The target was a RING-type E3 ubiquitin transferase from Oikopleura dioica.

Target sequence: MPNIFDQLHKEGKQLFEAKKYHQARQSFSEALLLSPDDPSMFCCGKILCSMNQANMGQALSDAEEFVGLCPNDFNAHHYLGLVHMSLDNHEDALNALATANRLKLAQDKSYAEFPSEDDDVFV

Starting minibinder: MDEEIKSLLKIAREIASGKLSREKREILRNFLRHMIEHVREFYGGSIDEEVKETIRSVLRKGYRQ

Computed backbone of the complex, before any changes:
Amino acid sequence: MPNIFDQLHKEGKQLFEAKKYHQARQSFSEALLLSPDDPSMFCCGKILCSMNQANMGQALSDAEEFVGLCPNDFNAHHYLGLVHMSLDNHEDALNALATANRLKLAQDKSYAEFPSEDDDVFV
Amino acid sequence: MDEEIKSLLKIAREIASGKLSREKREILRNFLRHMIEHVREFYGGSIDEEVKETIRSVLRKGYRQ
């Protein structure tokens, strides 16, 4: 049986795919209130929902929450950078993205090498 | 097109333009690589093929004219 976090993630994703962003964000938020061991995908989902609602203040708050919950997760800083880039806050975006790059490099020494031709992120 | 996909495509075009410093271009390229892996969960089959191919080109060896 999938646990409650798997159920809330799947429900939120299905709602997101249906473009029901408010409901999707509620599902991801409910999961976070239950203190998952790995909050990252729920945080990502919330940010994407807020961006798709064009609620950029909420998106920034959601990205800052992700950094607060997971300060050493390079993805938190990537999403913060994405939100700042969407707001045309280029300096803040580059600062966040440089932090993400440093964290990923510390985790994976091969990260400094550029992606191989075989890295197809879509397949 | 969703707002975050627009932003990713905008970044790919900036990298391909050749106008950024090497340092900024490398930061944005690594970001683009990993961010796409993370949005795939939500957008996989719905992303336009021309958008995908633009991003793939940038990630391989940079965009060619």

All structures and binding effects described here were computed, and none was measured in an experiment.

Trial 1 introduced p.His34Glu and p.Phe42Trp into the binder's second helix, and computed binding went up. Glu34 lost the histidine's contact with target Phe74, kept His78 and gained a salt bridge to Lys104. Trp42 still lay against target Phe16, Phe28, Gly45 and Leu48, but also reached Lys13, with a backbone hydrogen bond. The charge pair, the larger ring or both may have helped. Both mutations entered the parent sequence.

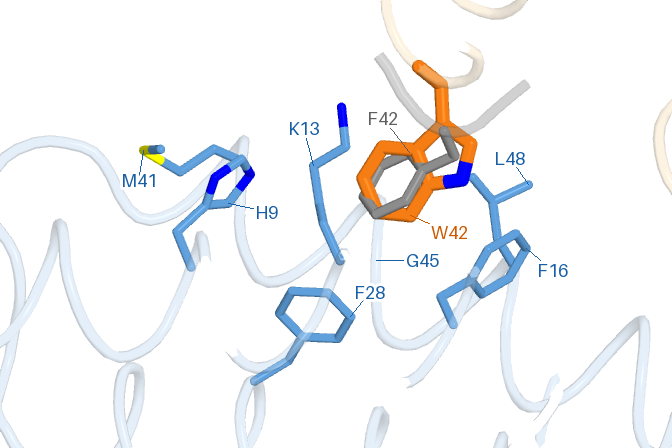
The p.Phe42Trp site, with the old side chain gray, the new one orange and target residues, including Lys13, Phe16, Phe28 and Leu48, blue. Here and below, any dashes link polar atoms that lie close in one sampled model; the description keeps to bonds found in a majority of the models.

Trial 2 combined p.Asn30Asp, p.Arg33Lys, p.Met35Gly and p.Tyr63Glu and was predicted to be severely damaging. Position 30 lost hydrogen bonds to target Asn101 and Tyr111, and position 33 exchanged a salt bridge to Asp119 for contact with Val121. Gly35 abandoned target His78, Tyr79 and Leu82, and glycine may also have loosened the helix. Position 63 remained peripheral. The set was discarded.

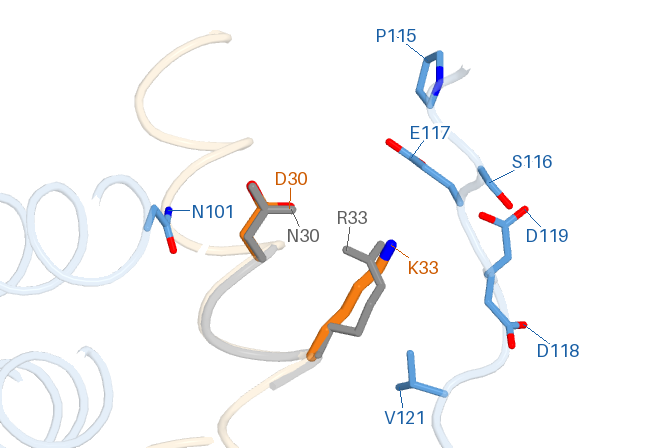
Mutations p.Arg33Lys and p.Asn30Asp, with target Asn101, Asp119 and Val121.

With p.Arg29Lys and p.Lys52Glu, trial 3 was predicted to bind more tightly, and both were kept. Neither residue at position 29 held a steady contact, while position 52, in the third helix, let go of target Phe122. Binder Ile36 and Arg40 also lost interactions with the target's C-terminal tail. These losses did not explain the gain.

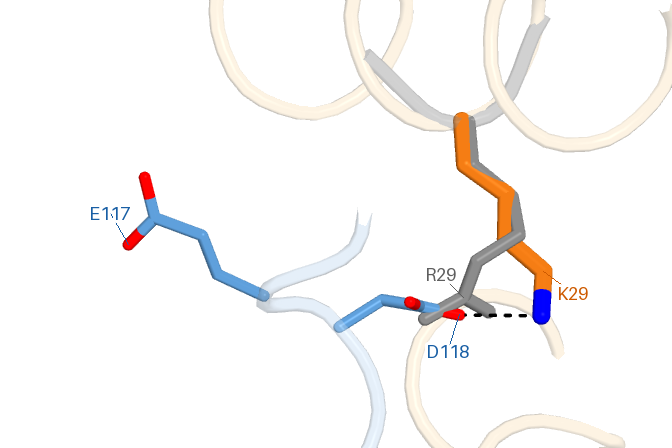
Mutation p.Arg29Lys, with target Glu117 and Asp118.

Trial 4 brought p.Ser7Thr, p.Glu14Leu, p.Glu26Asn and p.Arg33Lys, together predicted to be advantageous. In the first helix, Thr7 gave up serine's hydrogen bonds to the backbone of target Leu82 and Ser86, but stayed against both and added Met85. Leu14 lost a hydrogen bond to target His90, remained beside it and also reached Met85. Better nonpolar coverage of that methionine was a plausible cause, since positions 26 and 33 had no lasting contacts. All four joined the parent sequence.

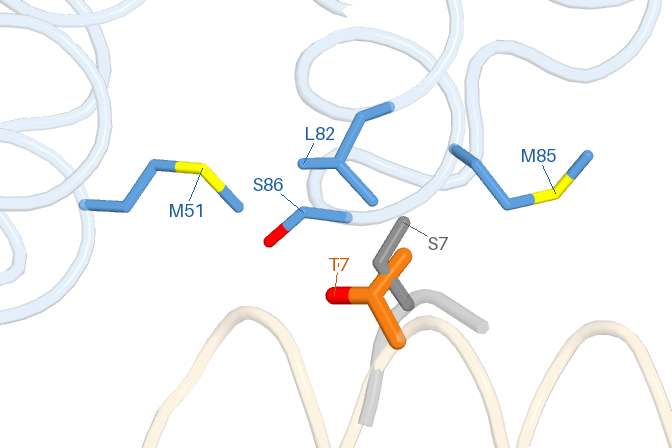
Mutation p.Ser7Thr, with target Met51, Leu82, Met85 and Ser86.

In trial 5, p.Glu34Asn and p.Ile55Val left computed binding about unchanged. Asn34 replaced the salt bridge to target Lys104 with a hydrogen bond to His78, perhaps an even trade, and position 55 stayed off the interface. Neither was adopted.

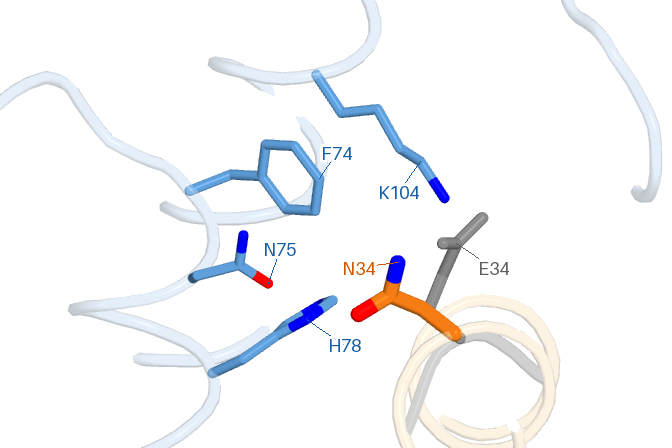
Mutation p.Glu34Asn, with target His78 and Lys104.

Trial 6 tested p.Glu3Asn, p.Thr7Met, p.Lys10Pro and p.Leu14Phe, and computed binding fell sharply. The binder shifted, Asn3 lost target Met51, Asn52 and Ser86, and Met7 left the Leu82 patch for Met51. Pro10 forfeited lysine's salt bridge to target Asp88 and hydrogen bonds to the Met85 and Ser86 backbone, and probably distorted the first helix. Phe14 kept leucine's partners. The parent sequence stood.

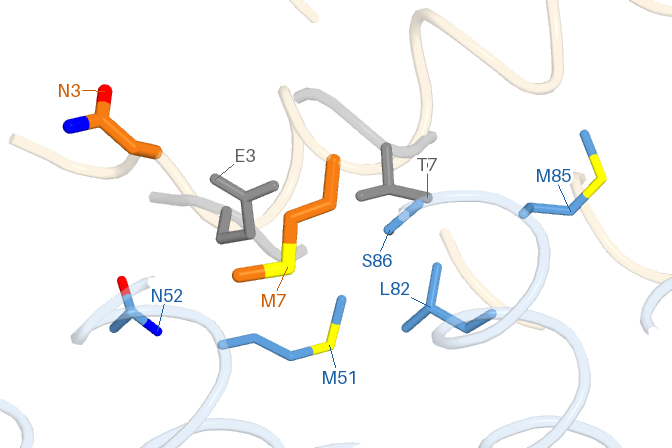
Mutations p.Thr7Met and p.Glu3Asn, with target Met51, Asn52, Leu82 and Ser86.

Trial 7, carrying p.Met35Gly and p.Tyr43Leu, was predicted to bind much more weakly and was dropped. Met35 had rested against target Tyr79 and Tyr43 against Phe16, whereas Gly35 only grazed His78 and Leu43 hardly reached Phe16. Glycine at 35 had again accompanied a large loss, though it was not isolated in either trial.

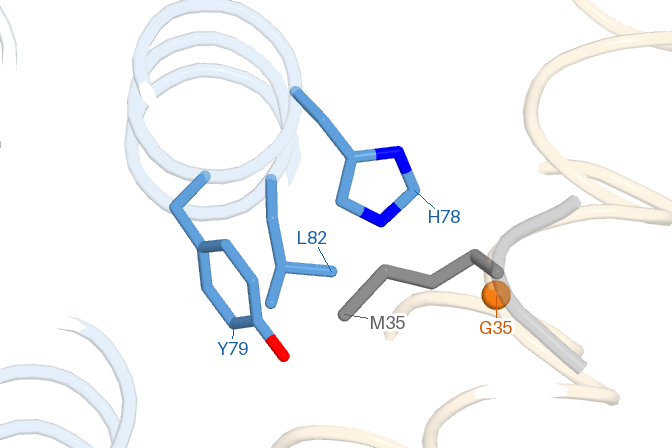
Mutation p.Met35Gly, with target His78, Tyr79 and Leu82.

The mutations of trial 8, p.Ile11Thr, p.Lys24Gln, p.Phe31Thr and p.Glu41Arg, were predicted to be tolerated, without a gain. Thr11 nearly lost target Met85, and Thr31 kept Leu97 but not His78 or Leu82. Positions 24 and 41 changed little. The binder moved and made new contacts with target Asn52, Met56 and Asp88, which may have offset the smaller side chains. The parent sequence was retained.

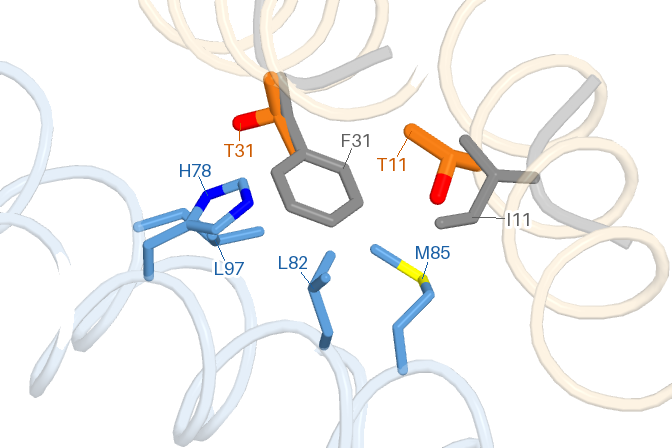
Mutations p.Phe31Thr and p.Ile11Thr, with target His78, Leu82, Met85 and Leu97.

Trial 9 paired p.Leu32Ala with p.Arg56Lys, and computed binding went down steeply. Neither position had a stable target contact before or after, so the interface offered no explanation. Leu32 may have supported the binder's own fold. Both mutations were rejected.

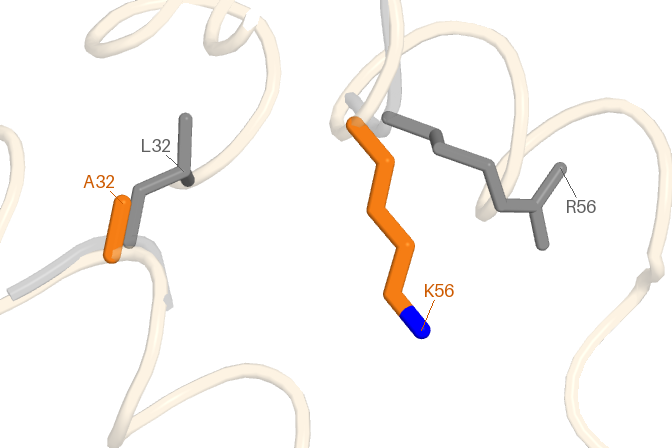
Mutations p.Leu32Ala and p.Arg56Lys, with no target residue near enough to show.

In trial 10, p.Asp2His and p.Met35Leu were predicted to be damaging. In the binder's N-terminal loop, His2 exchanged a salt bridge to target Lys19 for contacts with Phe16, Tyr21 and Asn52, including a hydrogen bond to Tyr21. The branched Leu35 met target Leu82 instead of Tyr79. The new contacts apparently did not repay those lost, and the pair was set aside.

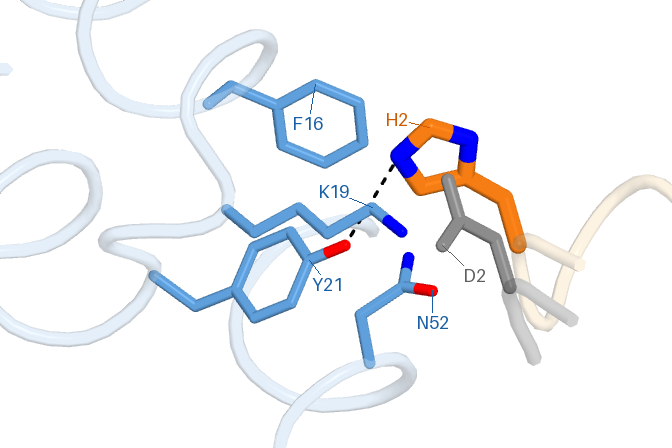
Mutation p.Asp2His, with target Phe16, Lys19, Tyr21 and Asn52.

Trial 11 made p.Lys24Glu and p.His38Asn, and computed binding held roughly steady. Position 24 touched target Leu94 with either charge, suggesting that its carbon chain was what counted. Asn38 hydrogen-bonded to target Asn75 where histidine had engaged Tyr79. Neither was carried forward.

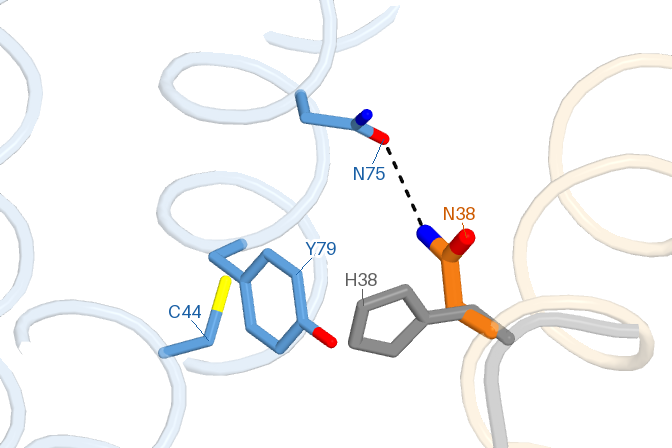
Mutation p.His38Asn, with target Cys44, Asn75 and Tyr79.

For trial 12, p.Thr7Asn and p.Phe31Tyr gave a design predicted to bind far more weakly. Asn7 formed hydrogen bonds to target Ser86 and the Leu82 backbone but lost Met85. Tyr31 retained target His78, Leu82 and Leu97, possibly at the cost of burying a hydroxyl. Added polarity at either site could have been responsible, and neither mutation was kept.

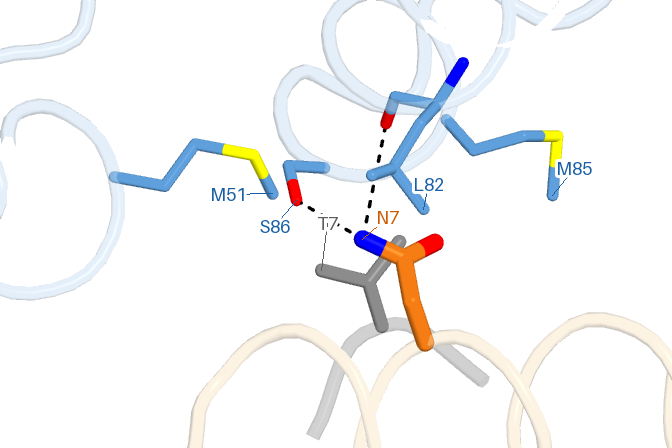
Mutation p.Thr7Asn, with target Leu82, Met85 and Ser86.

Trial 13 introduced p.Ile27Leu and p.Phe31Ile, and computed binding went down. Leu27 kept target Leu97 and Ala98 and added Asn101, while Ile31 lost His78 and Leu82. Threonine had shed those same contacts in the tolerated trial 8, so that loss alone was an incomplete explanation. Binder Lys10, Lys24 and Glu34 also lost contacts. The parent sequence remained.

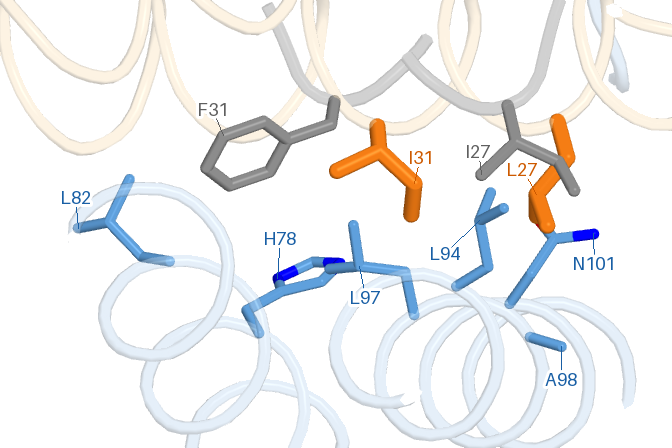
Mutations p.Ile27Leu and p.Phe31Ile, with target His78, Leu82, Leu97, Ala98 and Asn101.

The pair in trial 14, p.Leu8Ile and p.Glu41Ile, was predicted to be damaging and was not retained. Both positions were marginal to the interface: Ile8 lost a faint contact with target Leu82, and Ile41 still brushed Lys13. The effect may have been indirect, and the contacts left its cause unclear.

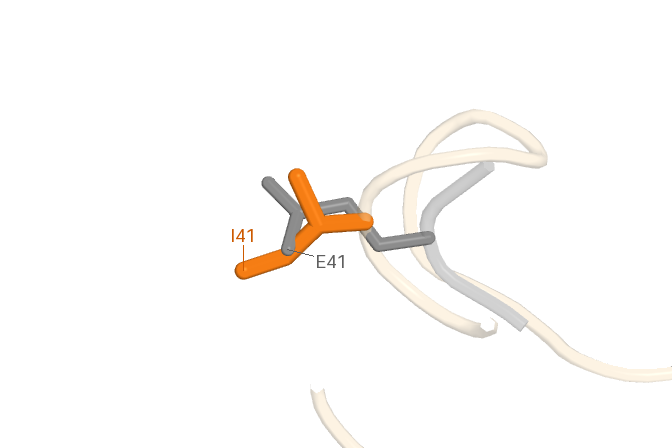
Mutation p.Glu41Ile, with no target residue close enough to be drawn.

Trial 15, with p.Leu14Gln, p.Asn30Ala, p.Glu41Val and p.Tyr43Ala, was predicted to bind more weakly. Polar Gln14 only skimmed target Met85 and His90, and Ala43 no longer reached Phe16. Val41 gained a backbone hydrogen bond to target Lys13 as binder Trp42 lost its own, and position 30 stayed marginal. Reduced nonpolar contact was a likely cause, and the set was dropped.

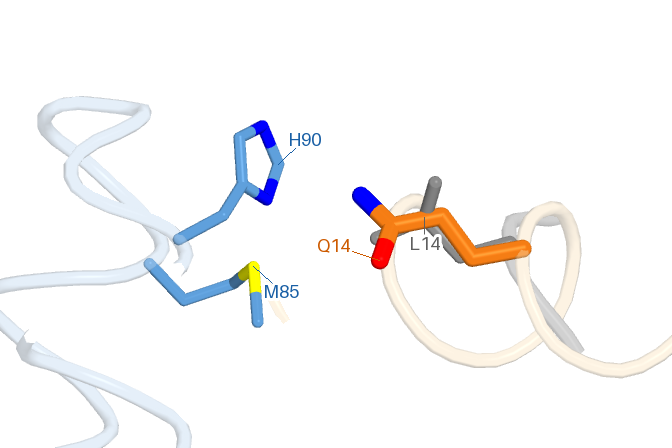
Mutation p.Leu14Gln, with target Met85 and His90.

Trial 16 combined p.Glu4Arg, p.Asn30Gln, p.His38Ile and p.Glu41Ser and was predicted to be strongly damaging. Arg4 kept target Leu48 and reached Leu82 but lost the hydrogen bond to Asn52, while Ile38 could not replace histidine's bond to Tyr79. Positions 30 and 41 had little contact to lose. Binder Asp2 also lost its salt bridge and Trp42 part of its packing, suggesting a wider disturbance. These mutations were discarded.

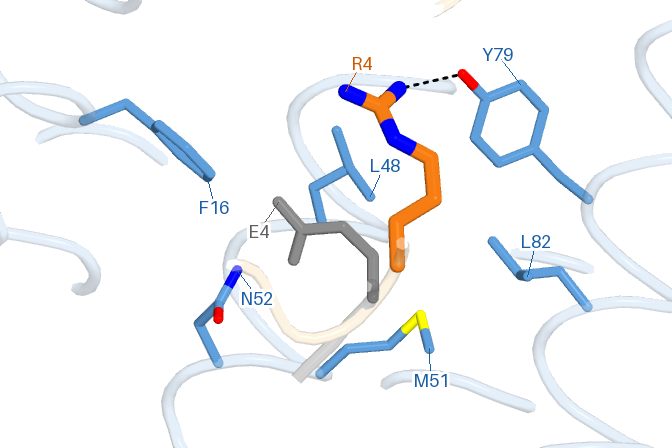
Mutation p.Glu4Arg, with target Leu48, Asn52 and Leu82.

The best design overall came from trial 4 and was predicted to bind much more tightly than the start, with a confidently modelled interface. It carried p.Ser7Thr, p.Glu14Leu, p.Glu26Asn, p.Arg29Lys, p.Arg33Lys, p.His34Glu, p.Phe42Trp and p.Lys52Glu.

Final sequence: MDEEIKTLLKIARLIASGKLSREKRNILKNFLKEMIEHVREWYGGSIDEEVEETIRSVLRKGYRQ

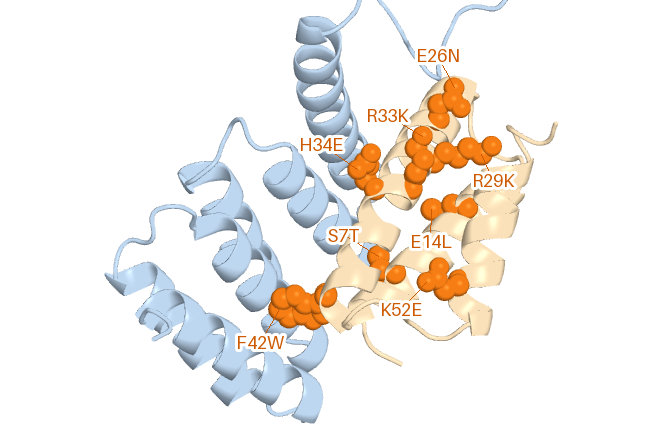
The final complex, with the target pale blue, the binder pale orange and side chains that differ from the start as orange spheres.

Against this target, the predictions favored nonpolar coverage from the binder's first two helices. That meant large aromatics at 42 and 43 around target Phe16, methionine at 35 against Tyr79, and Thr7, Ile11 and Leu14 around target Met85. Binder Ile27, Leu28 and Phe31 covered the surface near target Leu94 and Leu97, although threonines at 11 and 31 were tolerated in a shifted pose.

The favored polar contacts joined binder Asp2, Lys10 and Glu34 to target Lys19, Asp88 and Lys104, respectively, and binder Glu3 and Glu4 to target Asn52. Position 38 appeared to suit a hydrogen-bonding side chain, and asparagine was tolerated both there and at 34.

The predictions argued against glycine or proline within the contact helices, smaller residues at 32 or 43, and combinations that uncovered target Met85 or broke polar contacts without replacing them. Every trial changed several residues, so each single-position preference remained an inference.